# Mutating a nanobody against a MobB domain protein

The target is a molybdopterin-guanine dinucleotide biosynthesis protein B (MobB) domain-containing protein from Bacillales.

Target sequence: MDVNLPILQLAGYQNSGKTTAAQILIKRAVKEGFQLGSIKHHGHGGEPDGTRLTKDSHKHLQAGAAVSAVEGNGMLQLSNQKGHWTLDQLIVIYQGLEVDGILVEGYKMAHYSKIVMIGKQEDTLLLSELTNIVAVIRDKTVKIDETSFPVFTREEEEKYSRWFIDFLRG

Starting nanobody, numbered sequentially rather than by an antibody scheme: QVQLQESGGGLVQAGGSLRLSCAASGTISSISRTGWYRQAPGKEREFVATITRSGSTLYADSVKGRFTISRDNAKNTVYLQMNSLKPEDTAVYYCAVFIRGRGLTEYWGQGTQVTVSS

The predicted pose of the binder on its target:
Amino acid sequence: MDVNLPILQLAGYQNSGKTTAAQILIKRAVKEGFQLGSIKHHGHGGEPDGTRLTKDSHKHLQAGAAVSAVEGNGMLQLSNQKGHWTLDQLIVIYQGLEVDGILVEGYKMAHYSKIVMIGKQEDTLLLSELTNIVAVIRDKTVKIDETSFPVFTREEEEKYSRWFIDFLRG
Amino acid sequence: QVQLQESGGGLVQAGGSLRLSCAASGTISSISRTGWYRQAPGKEREFVATITRSGSTLYADSVKGRFTISRDNAKNTVYLQMNSLKPEDTAVYYCAVFIRGRGLTEYWGQGTQVTVSS
Repeated sequence: MDVNLPILQLAGYQNSGKTTAAQILIKRAVKEGFQLGSIKHHGHGGEPDGTRLTKDSHKHLQAGAAVSAVEGNGMLQLSNQKGHWTLDQLIVIYQGLEVDGILVEGYKMAHYSKIVMIGKQEDTLLLSELTNIVAVIRDKTVKIDETSFPVFTREEEEKYSRWFIDFLRG
Repeated sequence: QVQLQESGGGLVQAGGSLRLSCAASGTISSISRTGWYRQAPGKEREFVATITRSGSTLYADSVKGRFTISRDNAKNTVYLQMNSLKPEDTAVYYCAVFIRGRGLTEYWGQGTQVTVSS
């Protein structure tokens, strides 16, 4: 499947600053006039908080529908028989929407371009485990050897958000 | 190839209104969104407003409630209605169109001057 959108993951361990970085990048994209989509993996089991579920929405799946949609007031729920959605499936859905790019929080083992968040020294193992690393955002106390991609500290918000705008432009 | 022609700039008193127009021609079927940006003397170009094919809009905080972006598909023209103008709105206003791809392809107009006198 050819994906005709810039896609950037923010990958890292719990408490590495992913959510804060995501918010900074989204705010910068909006400030620059970009229509940005976002995806976050819900890390604990069960349904995401605040979702609307009714007995009628479950009945279509129970009857055998492969996928069931419920829409109201701009809130869309999609449910399937497997009980999960892959990142690739979510990106395909986004290709039908009016976005300029997609920021993905999580899914660290996926193959898209990613910023790796490094919160502490032992997290640097991710740099050898993950693929398609295009930048790093590190805690200031973490030492990282010379790399082929830019390395920012968490405090360098203007620099890494400007880098992100360049990434969206390609 | 997309060509853009801005019009509607000029001199106006604070509190007044202007409407900018951006007419697009060429291979316009691939445009995903159109926007207005501005550049004041000595400042970087900044975002003002954008509109998608479906009509979804986004505004810079500094212009919300005062500026309205709209589109006339029959004329392939995007408008920026600017009300309650302030001296700090003084800038060259640029129309830009954006085409999805591996990265965004951008086409820019030549700009139209807006000057708001106090």

Every structure and outcome here is a computer prediction, with binding judged by how a model scores the interface.

## 1. T to Y at position 52

In the starting binder, T52 in CDR2 rests against target Q35 and E98 and hydrogen bonds to the latter. With tyrosine here, predicted affinity is about the same, so the starting design remains the running best.

Y52 keeps both neighbours but bonds to target D100 instead. Nearby, binder S56 gains a hydrogen bond to target E98 while the backbone of binder R53 loses one. There seems to be room for a ring, with the rearranged contacts roughly cancelling out.

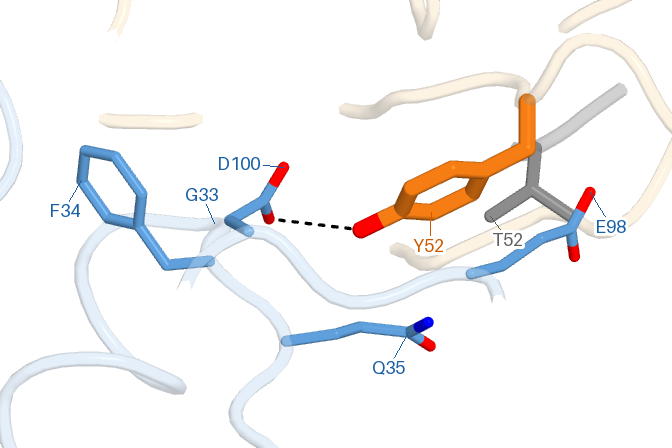
T to Y at position 52, with the old side chain in gray, the new one in orange, and target G33, F34, Q35, E98 and D100 in blue. Dashes in these pictures mark polar contacts in a single prediction; the text goes by what most predictions agree on, which may be fewer bonds.

## 2. R to P at position 33, G to S at 101, L to D at 104

Binder R33 in CDR1 forms a salt bridge with target D100 and a hydrogen bond to the backbone of target G33. In CDR3, G101 grazes target N4, L5 and P6, while L104 lies against target F34 and D100. Together, the mutations bring a large predicted loss and are dropped.

The model cannot place this mutant reliably. Proline removes the salt bridge, and aspartate would put a negative charge near target D100. Either could hurt, but their effects cannot be separated here.

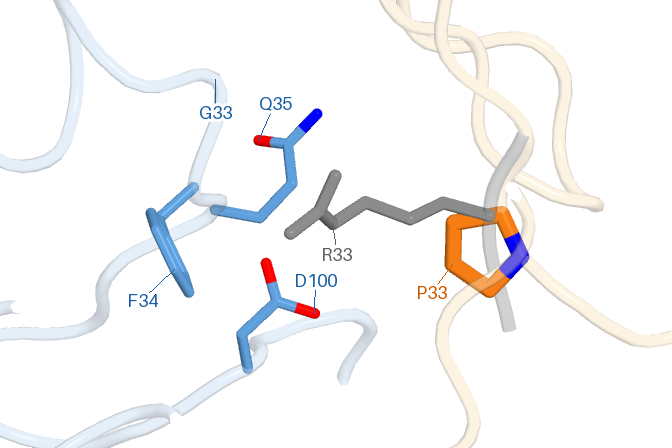
R to P at position 33, overlaid on the earlier design's pose, with target G33, F34, Q35 and D100.

## 3. R to Y at position 33

This mutant changes only binder R33, the partner of target G33 and D100. It is far inferior by the score, and arginine stays.

Again, no dependable binding pose emerges. Tyrosine is large and can donate a hydrogen bond, but it lacks the positive charge that probably matters opposite the target's aspartate.

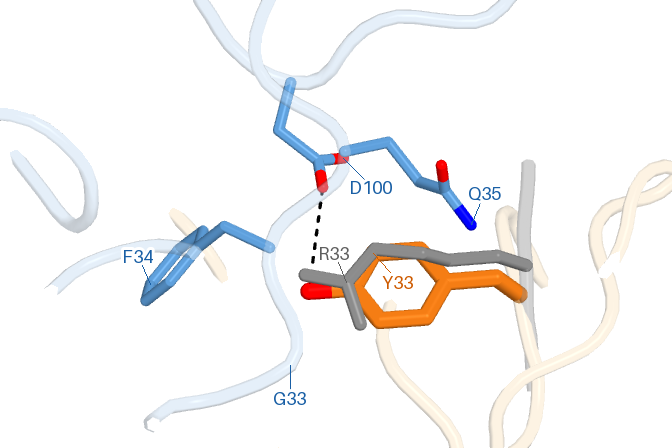
R to Y at position 33, beside target G33, F34, Q35 and D100.

## 4. L to R at position 58

Binder L58 in CDR2 makes nonpolar contact with target V30 and G33, where a helix gives way to a loop. Predicted affinity rises with arginine, and this mutant becomes the running best.

R58 still touches target G33, and now hydrogen bonds to Q35 and to the backbone of V30, G33 and F34. Helix ends often expose carbonyl oxygens, and arginine's spread of hydrogen bond donors likely satisfies them in a way leucine cannot.

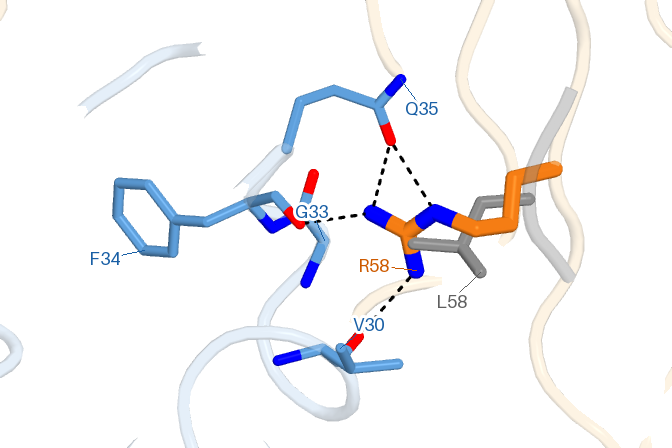
L to R at position 58, with target V30, G33, F34 and Q35.

## 5. S to H at position 32

Binder S32 in CDR1 has only a glancing contact with target D100. Histidine leaves the score essentially level and is not adopted.

H32 reaches target E98 and V99, hydrogen bonding to the V99 backbone and to D100. Meanwhile, binder R100 gains a bond to that same backbone but loses contact with target N4 and L5. The additions may simply be offset by the losses.

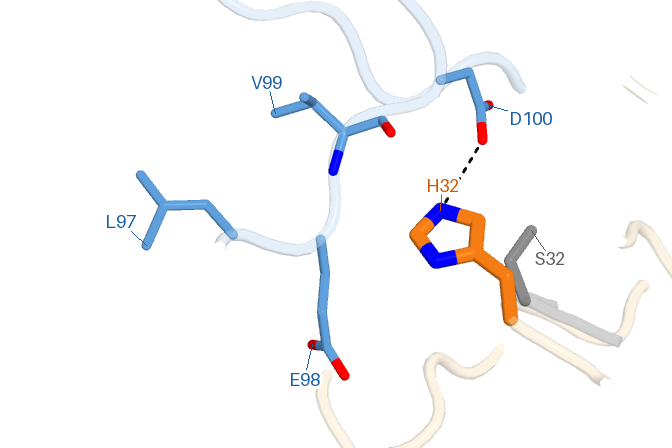
S to H at position 32, alongside target L97, E98, V99 and D100.

## 6. S to G at position 29

Binder S29, also in CDR1, makes no lasting contact with the target. Removing its side chain gives neither a clear predicted gain nor a loss, and the running best stands.

Glycine stays clear of the target too, which probably explains why the swap matters so little.

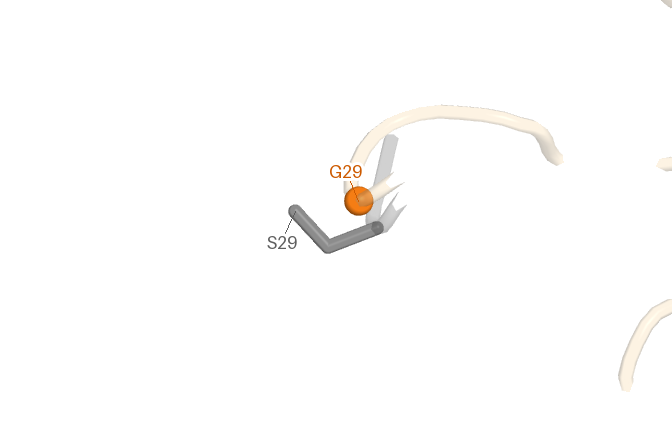
S to G at position 29, with no target residue near enough to draw.

## 7. R to H at position 33, R to D at 53, R to W at 102

Binder R33 holds the salt bridge to target D100. R53 in CDR2 only brushes target E98, as R102 in CDR3 does target L5 and P6. Predicted affinity falls steeply when all are replaced, so none of these mutations is kept.

The resulting pose is too uncertain to interpret. Losing R33 could be enough, given the tyrosine mutant at that position, though an aspartate near target E98 might add repulsion.

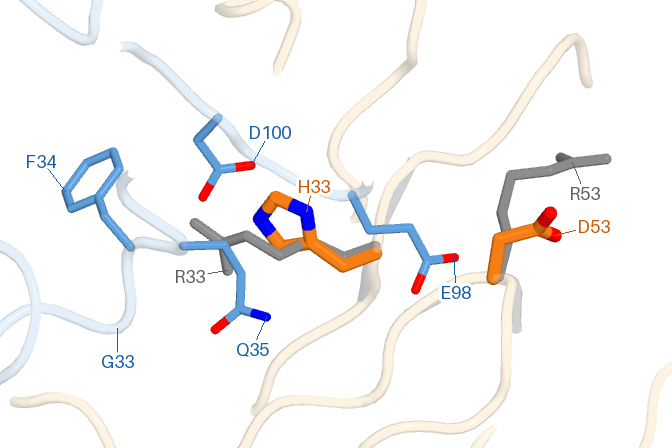
R to H at position 33 and R to D at position 53, overlaid on the earlier design's pose, with target G33, F34, Q35, E98 and D100.

## 8. I to T at position 28

Binder I28 is a CDR1 residue with no consistent partner on the target. The threonine mutant scores about even with the running best, which is retained.

T28 finds no partner either. Contacts shift a little around binder R33 and R100, but position 28 appears to contribute little directly.

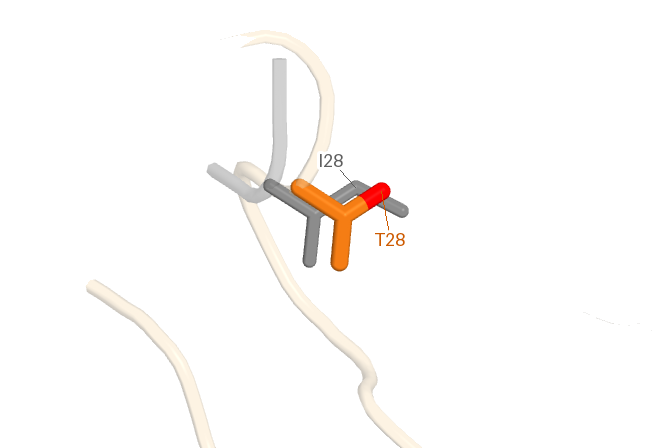
I to T at position 28, with no target residue within drawing range.

## 9. T to E at position 52

Binder T52 sits against target Q35 and E98, with a hydrogen bond to E98. Glutamate produces a large predicted loss and is discarded.

E52 hydrogen bonds to target Q35, but its negative charge ends up close to that of target E98. Since the bulkier tyrosine is tolerated here, repulsion is a likelier cause than crowding.

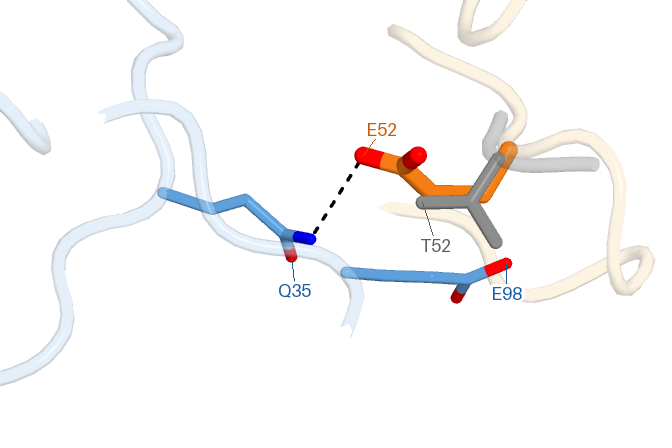
T to E at position 52, next to target Q35 and E98.

## 10. G to K at position 103

Binder G103 in CDR3 skims target P6 and the end of the target chain, L168 to G170. The lysine mutant is superior by the score and becomes the running best, carrying R58 with it.

K103 lies along target F167, R169 and G170 and hydrogen bonds to the F167 backbone. Its long side chain probably supplies packing that glycine cannot, and a positive charge generally suits the C-terminal end of a helix.

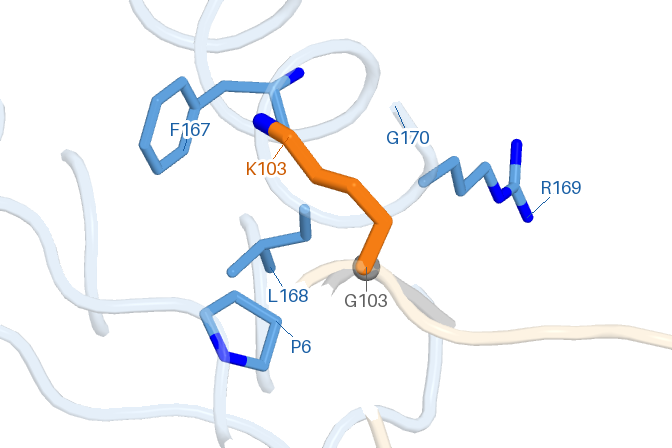
G to K at position 103, with target P6, F167, L168, R169 and G170.

## 11. S to H at position 32, L to I at 104, T to I at 105

Binder S32 scarcely reaches target D100. In CDR3, L104 contacts target F34 and D100 and shares a backbone hydrogen bond with target L168, while T105 has no regular contact. The combination yields a predicted gain, and all three mutations enter the running best.

H32 settles against target E98 and V99 and bonds to the V99 backbone. I104 keeps leucine's contacts and adds packing against target P6 and L168, while I105 stays off the interface. A snugger fit of isoleucine in this largely hydrophobic patch is plausible, especially as H32 alone makes little difference in mutant 5. Still, no mutant isolates I104, so the credit belongs to the set.

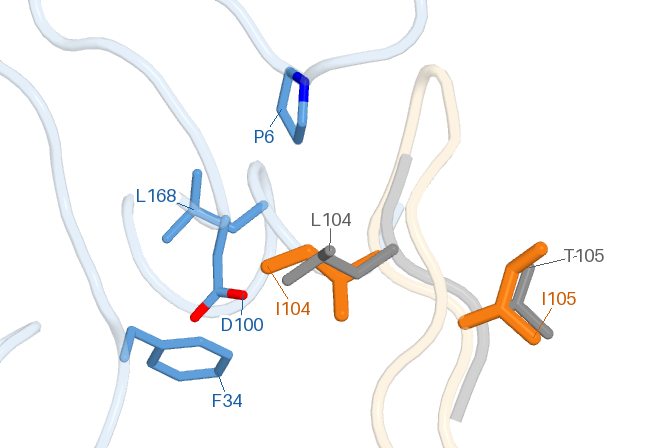
L to I at position 104 and T to I at position 105, with target P6, F34, D100 and L168.

## 12. R to L at position 58

Binder R58 hydrogen bonds to target Q35 and the backbone of target V30, G33 and F34. On restoring the original leucine, predicted affinity falls, so R58 remains.

L58 returns to resting on target V30 and G33, without those bonds. This mirrors mutant 4 and supports the idea that the helix end favors hydrogen bond donors over nonpolar contact alone.

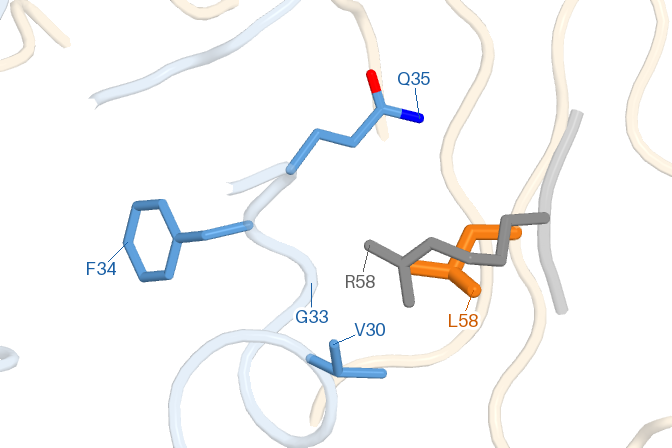
R to L at position 58, beside target V30, G33, F34 and Q35.

## 13. R to L at position 102

Binder R102 in CDR3 makes only faint contact with target V3 through P6. Leucine makes no real difference to the score, and the running best is unchanged.

L102 is just as loosely engaged, although neighbouring binder G101 loses its backbone hydrogen bond with target L5. This arginine's charge seems dispensable, perhaps because it has no acidic partner.

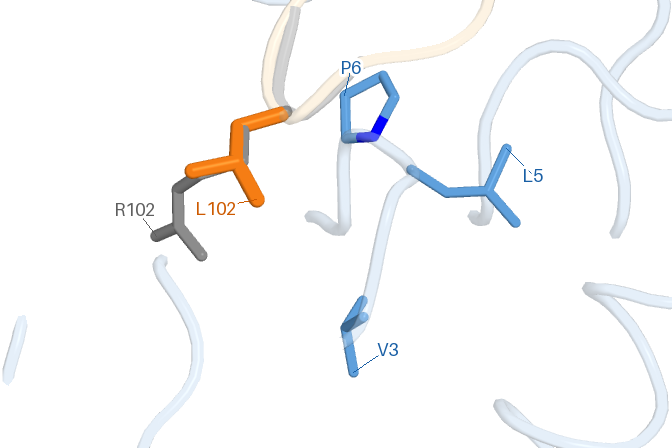
R to L at position 102, near target V3, L5 and P6.

## 14. R to F at position 100

Binder R100 in CDR3 leans on target L5 and Q95 and hydrogen bonds to the backbone of target Q95 and L97. Phenylalanine is far inferior by the score and is not carried forward.

F100 finds contacts with target L5, V99 and D100, but its ring cannot donate those hydrogen bonds. As at position 58, nonpolar packing appears a poor substitute for bonding to the backbone near a helix end.

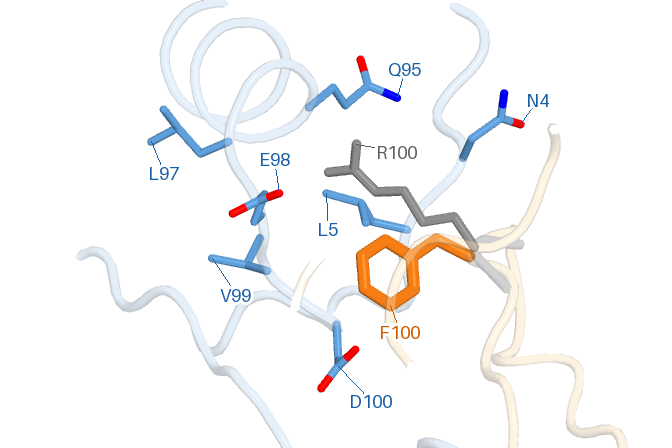
R to F at position 100, with target residues including L5, Q95, L97, V99 and D100.

## 15. S to A at position 54

Binder S54 in CDR2 hydrogen bonds to target E98 through both its backbone and its hydroxyl. Predicted affinity holds roughly steady with alanine, and the running best keeps serine.

A54 preserves the backbone bond, and binder H32 picks up a bond to target D100. The hydroxyl looks optional, possibly because the rest of CDR2 already holds target E98.

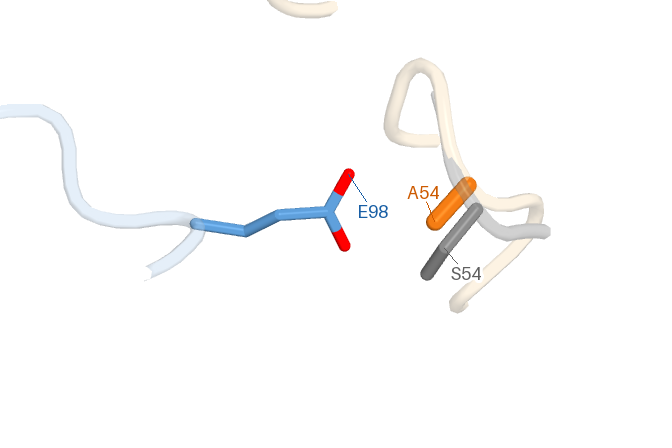
S to A at position 54, next to target E98.

## 16. R to Q at position 33

In the running best, R33 touches target Q35, bonds to the backbone of target G33 and pairs its charge with target D100. The change to glutamine brings a large predicted loss, so arginine is retained.

Q33 still bonds to the target's G33 backbone and even to D100, but the salt bridge is gone. Binder H32 and G101 also lose their bonds to the target backbone. Together with the tyrosine result, this suggests that neutral hydrogen bonding cannot replace arginine's charge and reach.

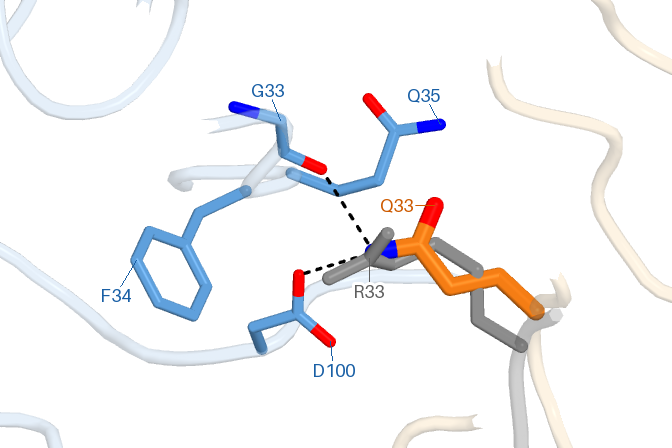
R to Q at position 33, with target G33, F34, Q35 and D100.

## 17. F to D at position 98

Binder F98, near the start of CDR3, only lightly meets target F34. With aspartate, predicted affinity falls sharply, and the mutation is dropped.

The model finds no convincing placement for this mutant, and so slight a contact does not explain the loss. The ring may support the shape of CDR3, or a charge may be poorly tolerated in these surroundings.

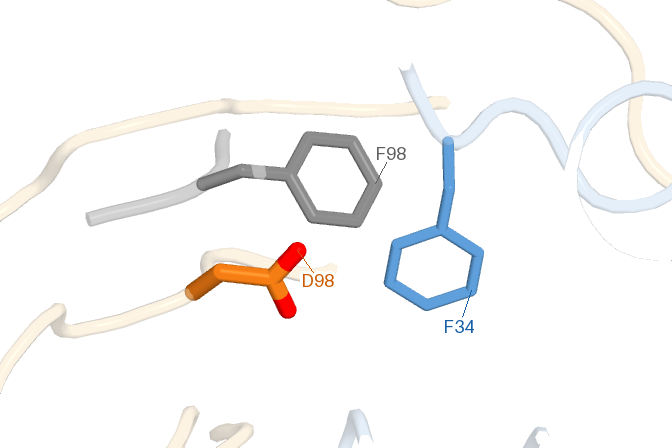
F to D at position 98, beside target F34.

## The final design and what the target wants

The overall best is mutant 11, which is far superior to the start by the score. It carries S to H at position 32, L to R at 58, G to K at 103, L to I at 104 and T to I at 105, and its interface is predicted with confidence.

Final sequence: QVQLQESGGGLVQAGGSLRLSCAASGTISSIHRTGWYRQAPGKEREFVATITRSGSTRYADSVKGRFTISRDNAKNTVYLQMNSLKPEDTAVYYCAVFIRGRKIIEYWGQGTQVTVSS

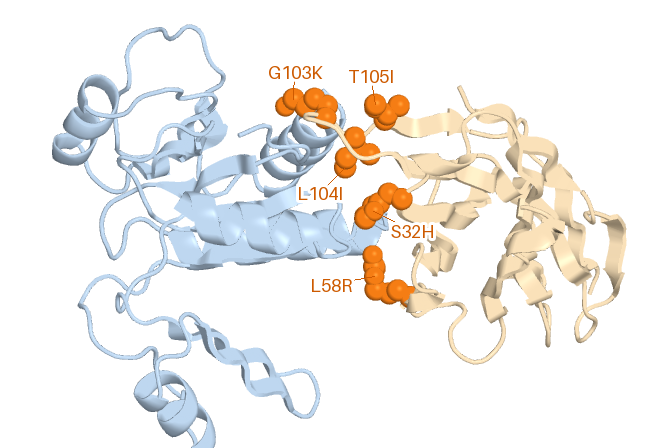
The whole final complex, with the target in pale blue, the binder in pale orange and the side chains that differ from the start as orange spheres.

The predictions favor long, positively charged side chains where they have specific partners. Binder R33 pairs with target D100, while binder R58, R100 and K103 bond to the backbone at helix ends near target V30, Q95 and F167, respectively.

Around these, the favored design has a hydrophobic residue at binder position 104, against target P6, F34 and L168, with I104 supported only in combination with H32 and I105. Uncharged residues at binder positions 52 and 54 accommodate target E98. The model also places binder Y37 and F47 at target E32, and pairs binder E44 and E106 with target R162 and R169, though no mutant tests these contacts.

Binder positions 28, 29, 54 and 102 tolerate the single mutations tried, without a predicted gain. The predictions argue against removing the charge at position 33, trading arginine for a hydrophobic residue at 58 or 100, placing an acid at 52, or replacing binder F98 with aspartate.